# Editing a minibinder against a copper amine oxidase-like protein

The target is a bacterial copper amine oxidase-like N-terminal domain-containing protein.

Target sequence: MFIMLRKFSTMMLTAALLTGSVAATAAFAQTSPAPAPAVQQKIKVQLNGKEFPFPQEIVTENGVAYVNASTLAIALGGSAAWDSTTKSLLVAKDNKYALRMYENQNFAYKNGKETSVANPPRPVTGAVLVPLVFIAQELGAKVEYDAKTLTYKLSIPINS

Starting binder sequence: DDYEPTLEEIKEMNRTLDKDFGDKKEFKKLYRKFKRRFEKNPEKYKEQIQMLDTMERIVMNSN

A model of the two together, with the target as the first chain:
């Protein structure tokens, strides 16, 4: 059984789970000067080659990166809105695309017609999180991932 | 008025709005109809009103 220092947003890339005070400077004890504090690498997003910040730290669950739905939708020319009564998230763009998803449900409605989604939206305090790759693609972006830099590169084709 | 839609009625409203999202004339009729109902208790239905207003802004700005 593990105690995860779950701030898995955790900033302390010490050897394991983190107090923040033990910088894992393995090089530190190993003849290197103490040059590098432990730096937590973050998942990053670029939009058309430019760094794009999200207000919440991007977290991955089961290989799926989740991001703030409104921030992503606005960046890609749409909007998102949450309804806590129905537990639903609307993602919409132009007057031609409306995707309504439900917390903990694999069904959704695309323009009022039932469809399936693999990863439903995740409401958290102050935000609703959605799968980055899926929603970006639905809103017309191409998505590439660079594992060396932990960067999702979103491209929106002109006239898509 | 005592407009108190059930959860299922709100879900049906949402499906209707989503279906007609691409028809500006029909969507505006639905928007006015449903917003008038929710504004009878705007604090209780604040999120539904926000949802309607978000959709309406997209429809109005899509030309």
């Amino acid at each position: 059984m593990f105690i995860m220092l779950r701030k898995f947003s955790t900033m302390m890339l010490t050897a394991a789970l983190l107090t923040g005070s033990v910088a894992a400077t393995a090089a530190f004890a190993q003849t290197s000067p103490a040059p590098a504090p432990a730096v937590q690498q973050k998942i990053k997003v670029q939009l058309n080659g430019k760094e794009f910040p999200f207000p919440q730290e991007i977290v991955t669950e089961n290989g799926v990166a989740y991001v703030n739905a409104s921030t992503l939708a606005i960046a890609l020319g749409g909007s998102a809105a949450w309804d806590s009564t129905t537990k639903s998230l609307l993602v919409a763009k132009d007057n031609k695309y409306a995707l309504r998803m439900y917390e903990n449900q694999n069904f959704a409605y695309k323009n009022g017609k039932e469809t399936s989604v693999a990863n439903p939206p995740r409401p958290v305090t102050g935000a609703v999180l959605v799968p980055l790759v899926f929603i970006a693609q639905e809103l017309g972006a191409k998505v590439e991932y660079d594992a060396k830099t932990l960067t999702y590169k979103l491209s929106i084709p002109i006239n898509s | 008025d005592d407009y108190e839609p059930t959860l299922e009625e709100i879900k049906e409203m949402n499906r209707t709005l989503d279906k007609d999202f691409g028809d500006k004339k029909e969507f505006k009729k639905l928007y006015r109809k449903f917003k008038r109902r929710f504004e009878k208790n705007p604090e209780k239905y604040k999120e539904q009103i926000q949802m309607l207003d978000t959709m309406e802004r997209i429809v109005m700005n899509s030309n």

All structures and effects on binding were predicted by computer, and none was measured.

## Round 1: T54K

The predicted effect of T54K on binding was severely detrimental. In the binder's third helix, T54 only grazed target S79 and A81, yet lysine left the binder without a reliable pose. A positive charge may be unwelcome there. The starting design remained the template, the best so far and the basis for further edits.

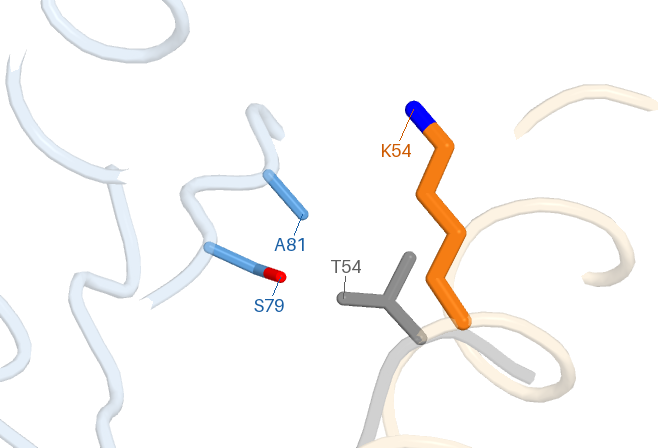
T54K overlaid on the earlier pose near target S79 and A81, with the old side chain gray, the new one orange and target residues blue. Throughout, dashed lines are the polar contacts of just the one model drawn; only those that persist from model to model count as bonds in the text.

## Round 2: N14Y

Predicted affinity following N14Y turned out much higher. In the binder's first helix, N14 had rested against target R100. Tyrosine kept that contact, reached target T86 and D83, and hydrogen-bonded to D83, although binder M51 lost touch with that aspartate. A long ring tipped with a hydroxyl probably suits this spot by combining packing with polar bonding. This variant became the template.

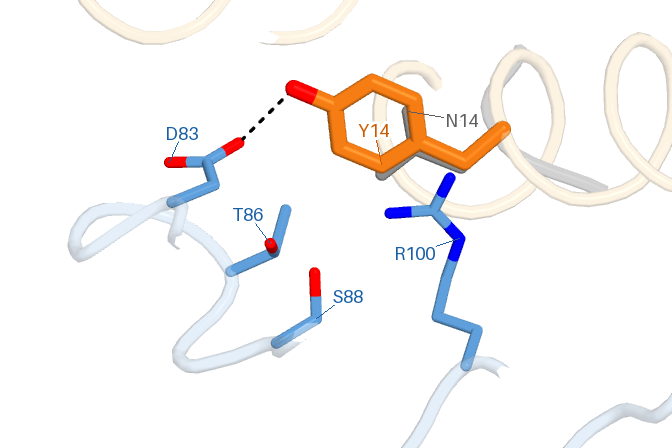
N14Y among target D83, T86, S88 and R100.

## Round 3: D18E and E47P

Carrying D18E and E47P, the design was predicted to bind more strongly than the template. On the first helix, E18 preserved the salt bridge to target R100 and added packing against target A98. On the third, P47 gave up hydrogen bonds to target S84 but removed a negative charge near target D83. Longer reach, reduced repulsion or both could explain the gain. Both edits joined N14Y in the template.

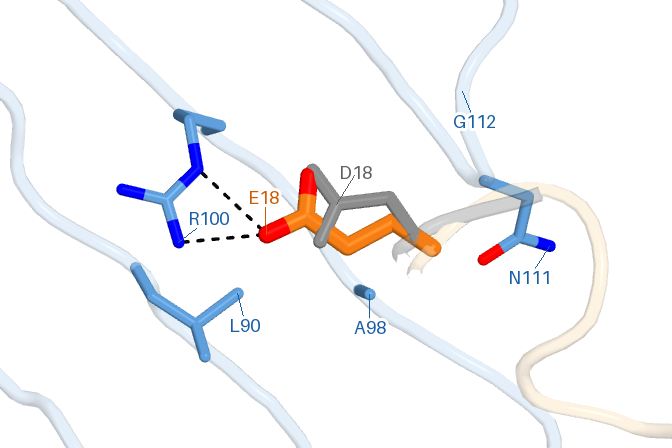
D18E with target L90, A98 and R100.

## Round 4: E18R

With E18R, the binder's modelled hold on the target loosened sharply. Glutamate had paired with target R100, whereas the arginine variant could not be placed with confidence. Swapping a salt bridge for neighboring positive charges was the likely cause, and the edit was dropped.

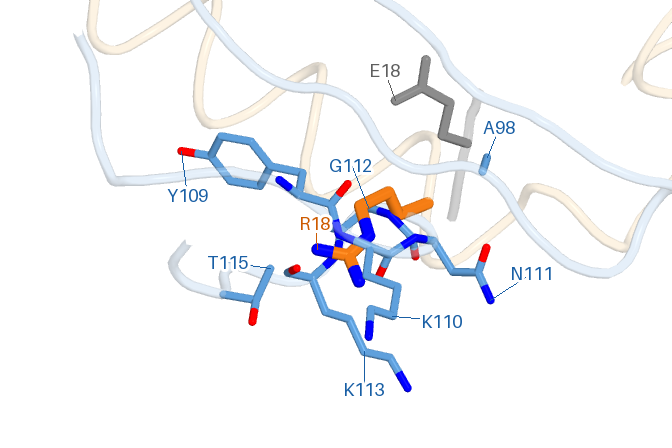
E18R overlaid on the earlier pose near target A98, Y109, N111 and G112.

## Round 5: P47D and Q48N

The computed grip of the P47D and Q48N variant neither tightened nor loosened appreciably. Binder position 47 stayed at the fringe of the interface. Its neighbor Q48 had hydrogen-bonded to target D83 and T85, and the shorter asparagine retained the T85 bond. An acid at 47 was thus tolerated, at least in this pairing. The template stood.

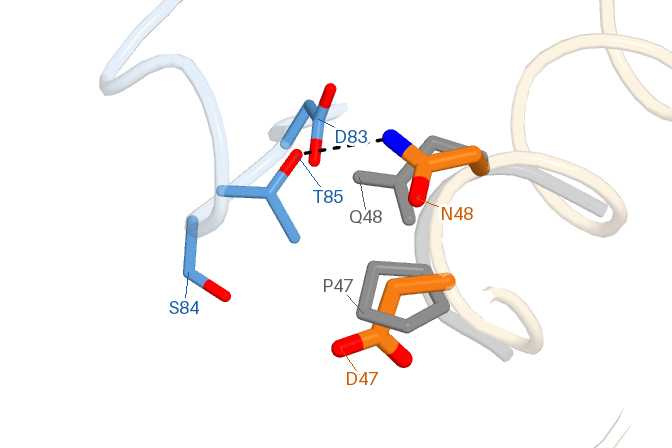
P47D and Q48N beside target D83, S84 and T85.

## Round 6: M51F

M51F had a strongly unfavorable effect on predicted binding. From the third helix, methionine had nestled against target A81, W82, D83 and L90. Phenylalanine yielded no dependable pose, perhaps because a rigid ring cannot follow that surface as a flexible chain can. The template kept M51.

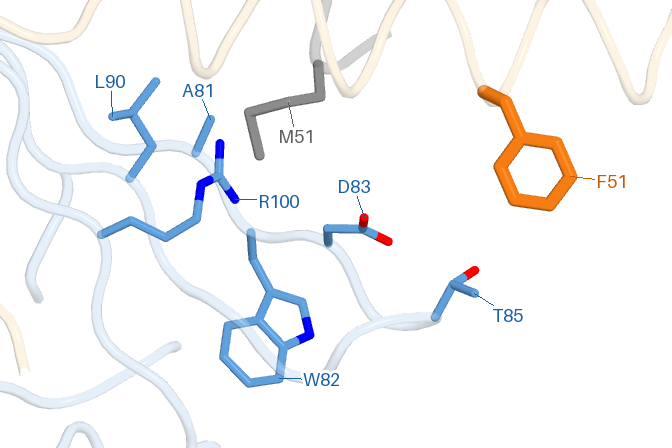
M51F overlaid on the earlier pose near target A81, W82, D83 and L90.

## Round 7: E18R and Q48I

Computed affinity after E18R and Q48I came out far lower. The pair removed the acid facing target R100 and the amide bonding to target D83 and T85, and no convincing complex emerged. E18R had been very damaging alone, so the cost of Q48I could not be judged. Neither was kept.

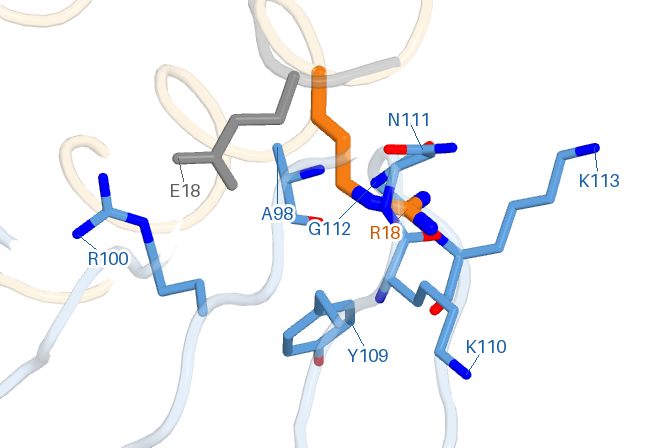
E18R overlaid on the earlier pose near target A98, R100 and Y109.

## Round 8: E18F and K19Y

Bearing E18F and K19Y, the design was expected to be a much weaker binder than the template. These first-helix neighbors had touched the target at A98 and R100 (from E18) and G112 (from K19). With both aromatic, the binder's placement became uncertain. Losing the salt bridge plausibly mattered, though K19Y may have contributed. Both were discarded.

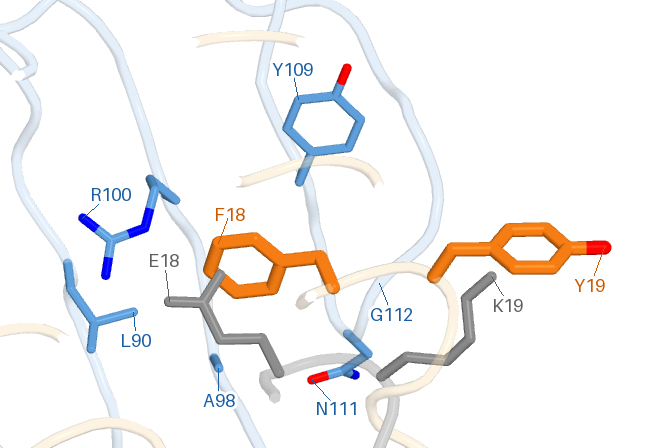
E18F and K19Y with target A98, R100, Y109 and G112.

## Round 9: E18Y and V59L

With E18Y and V59L, the predicted hold slackened greatly. Tyrosine could not supply the charge that had paired with target R100, while leucine enlarged a third-helix residue lying against target N95. No trustworthy pose resulted, and the two effects could not be separated. The template was retained.

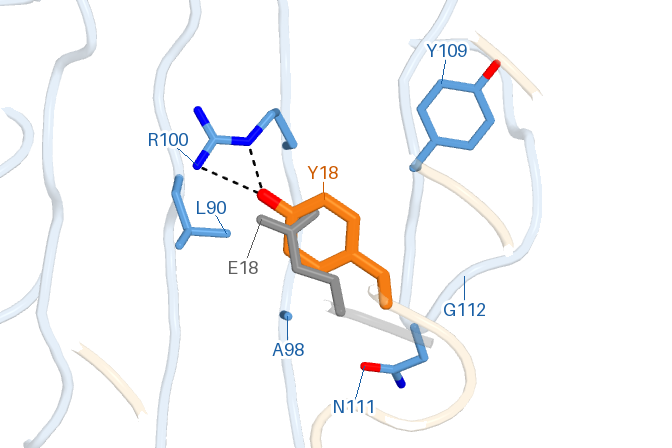
E18Y with target L90, A98, R100 and Y109.

## Round 10: K24R

The modelled grip of the K24R variant was essentially unchanged. In the binder's second helix, lysine and arginine alike only brushed target N95, so this charge-preserving swap probably had little to act on. Binder F21 lost its contact with target Y97 at no evident cost. The edit was not adopted.

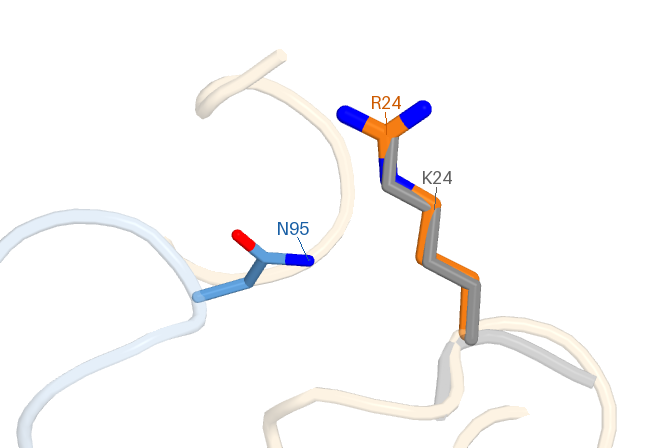
K24R beside target N95.

## Round 11: K11A and E18D

The computed effect of K11A and E18D on binding was detrimental. On the first helix, K11 had lain against target T86 and Y102, which alanine scarcely reached. D18 still touched target A98 and formed the salt bridge with target R100, but no longer packed against that arginine. Either shortening could have cost useful contact, so the template kept K11 and E18.

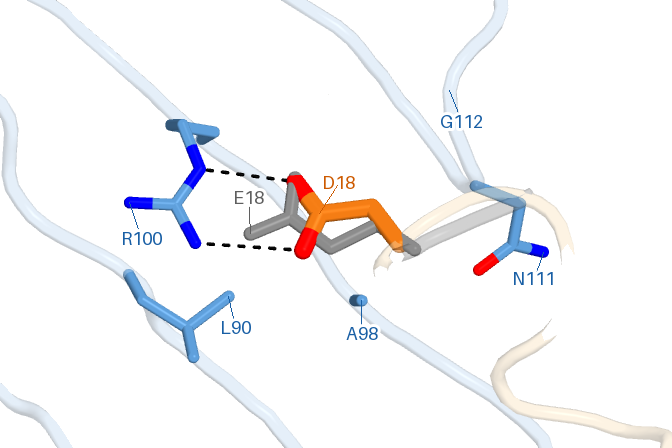
E18D with target L90, A98 and R100.

## Round 12: K11M

Predicted affinity following K11M turned out about the same. Methionine maintained the packing against target T86 and Y102 and also reached target F107. This suggests that lysine's charge was not essential and that another long side chain can serve. The template did not change.

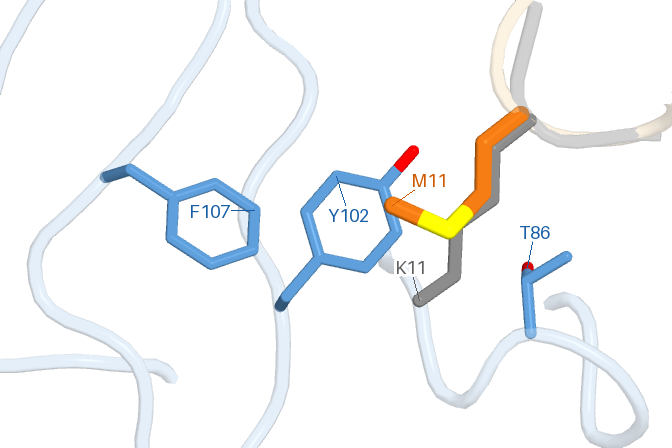
K11M with target T86, Y102 and F107.

## Round 13: R15Q and I58V

Carrying R15Q and I58V, the design was predicted to bind much like the template. On the first helix, glutamine leaned on target Y109 as arginine had. On the third, valine lost target S79 but held A92 and D94, while binder S62 gained a hydrogen bond to target N95. Most packing survived, which may explain the tie. Neither edit was carried forward.

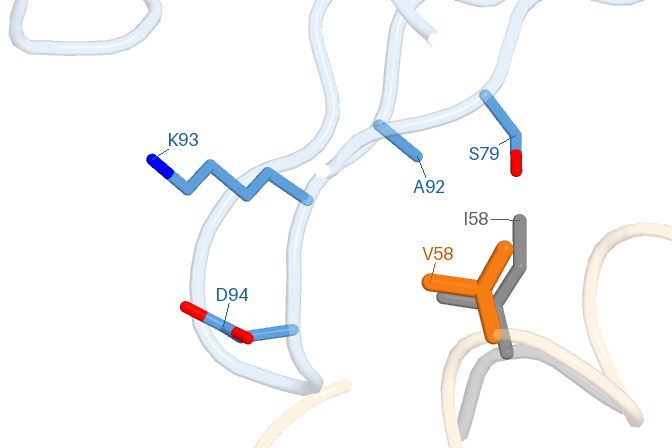
I58V with target S79, A92, K93 and D94.

## Round 14: T54L

With T54L, the computed hold on the target was about unchanged. Threonine had skimmed target A81, and leucine only skimmed A81 and S79, while binder I58 lost its packing on target S79 and A92. Since a larger neutral residue was tolerated, lysine's earlier penalty more likely reflected charge than bulk alone. The template kept T54.

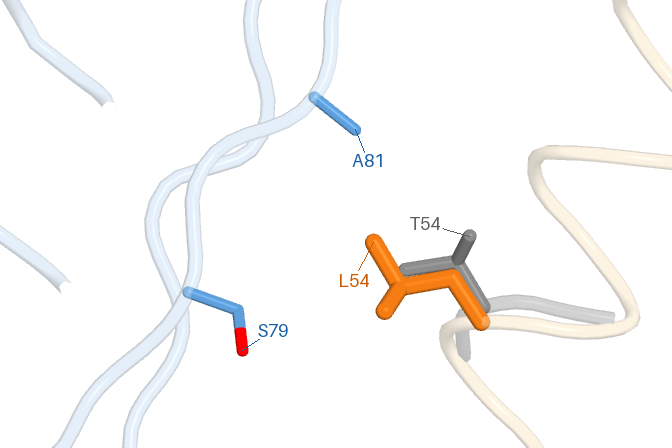
T54L beside target S79 and A81.

## Round 15: Y14I and I58R

The predicted grip of the Y14I and I58R variant loosened drastically. Isoleucine lacked the hydroxyl that had bonded to target D83, and arginine brought a long, charged chain to where binder I58 had met target S79, A92 and D94. With no credible pose to inspect, either could have been responsible. Both were set aside.

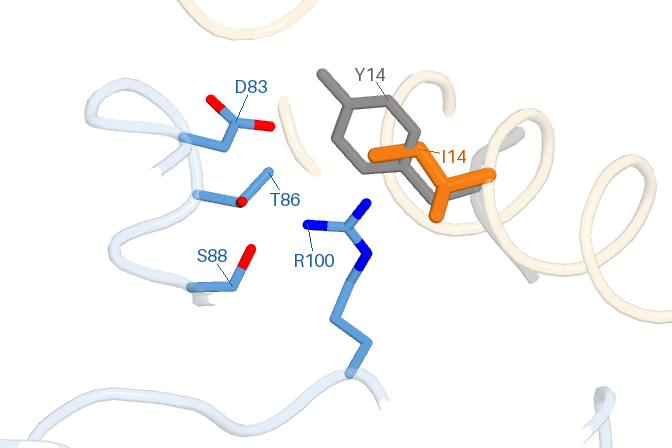
Y14I with target D83, T86, S88 and R100.

## Round 16: Q48S

The effect of Q48S on modelled binding was highly unfavorable. Glutamine had hydrogen-bonded to target D83 and T85, but serine made no lasting contact. The pose shifted, separating binder F21 from target Y97 and binder M51 from target W82. Serine was probably too short to reach T85 as glutamine and asparagine had. The template kept Q48.

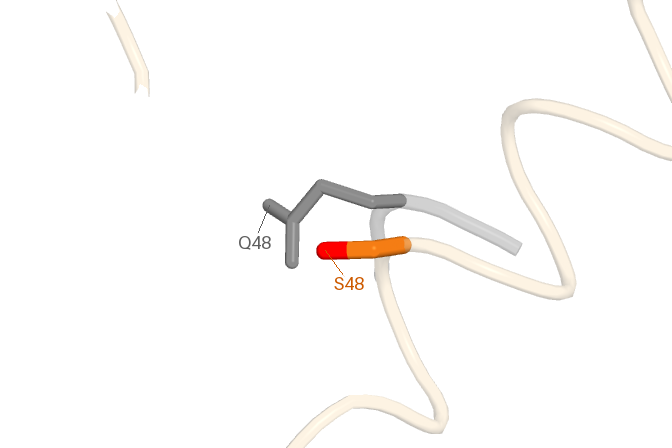
Q48S with the old binder overlaid on the new pose and no target residue near enough to draw.

## Round 17: Y14E and M55Y

Expected affinity after Y14E and M55Y was far lower, and the binder sat in a different pose. Its E14 formed a salt bridge with target R100 but lay near the like charge of target D83. Third-helix position 55 left target L90 for N111 and G112. Repulsion, added bulk or both may have displaced the binder, and neither edit was kept.

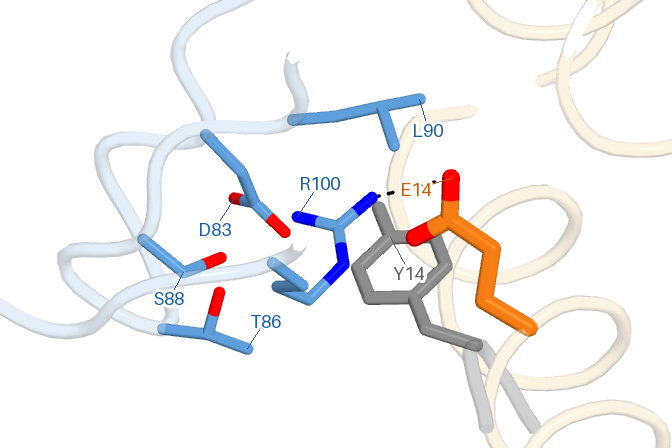
Y14E with target D83, T86, L90 and R100.

## Round 18: M51F and S62G

Carrying M51F and S62G, the design was predicted to bind far more weakly than the template. Binder F51 met target L90 and R100, abandoning A81, W82 and D83. In the binder's terminal loop, glycine lost serine's packing on target D94 and N95 and its hydrogen bond to the N95 backbone. M51F had been very costly alone, leaving the share of S62G unclear. The template stood.

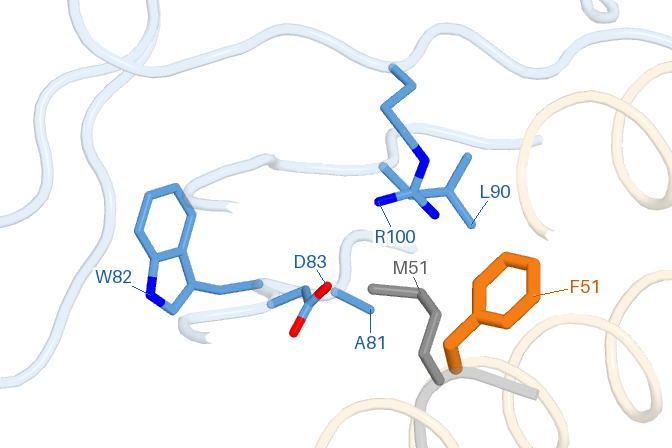
M51F with target A81, W82, D83, L90 and R100.

## The best design

The round 3 design, carrying N14Y, D18E and E47P, ranked best and was predicted to bind far better than the start.

Final binder sequence: DDYEPTLEEIKEMYRTLEKDFGDKKEFKKLYRKFKRRFEKNPEKYKPQIQMLDTMERIVMNSN

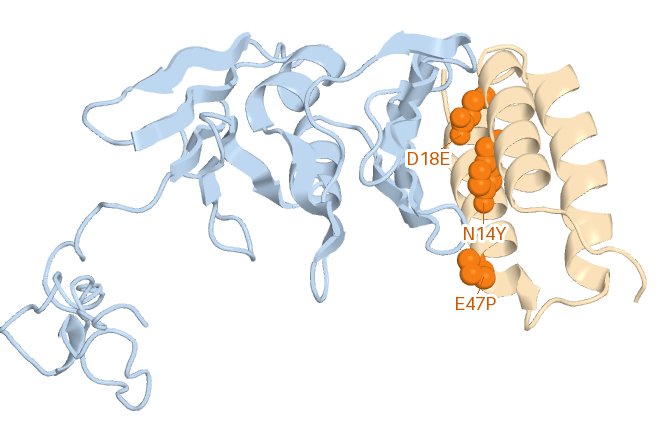
The final complex, with the target pale blue, the binder pale orange and the side chains changed from the start as orange spheres.

## What this target wants from a binder

The predictions favor a binder whose first and third helices cover the target strands bearing D83, L90 and R100. The clearest gain came from tyrosine at binder position 14, spanning target D83 and R100. They also favor an acid at 18 to pair with target R100, possibly glutamate over aspartate, an amide at 48 that reaches target T85, and flexible methionine at 51.

Around this core, the favored design packs M55 against target L90, and F21, I58, V59 and S62 around target A92 to A98, though their individual contributions were not isolated. Binder positions 11, 15, 24, 47 and 58 tolerated some variation.

The predictions argue against arginine at binder position 18, lysine at 54, phenylalanine at 51 and serine at 48. Aromatics at 18 and replacements for Y14 also look risky, although those appeared only alongside other edits.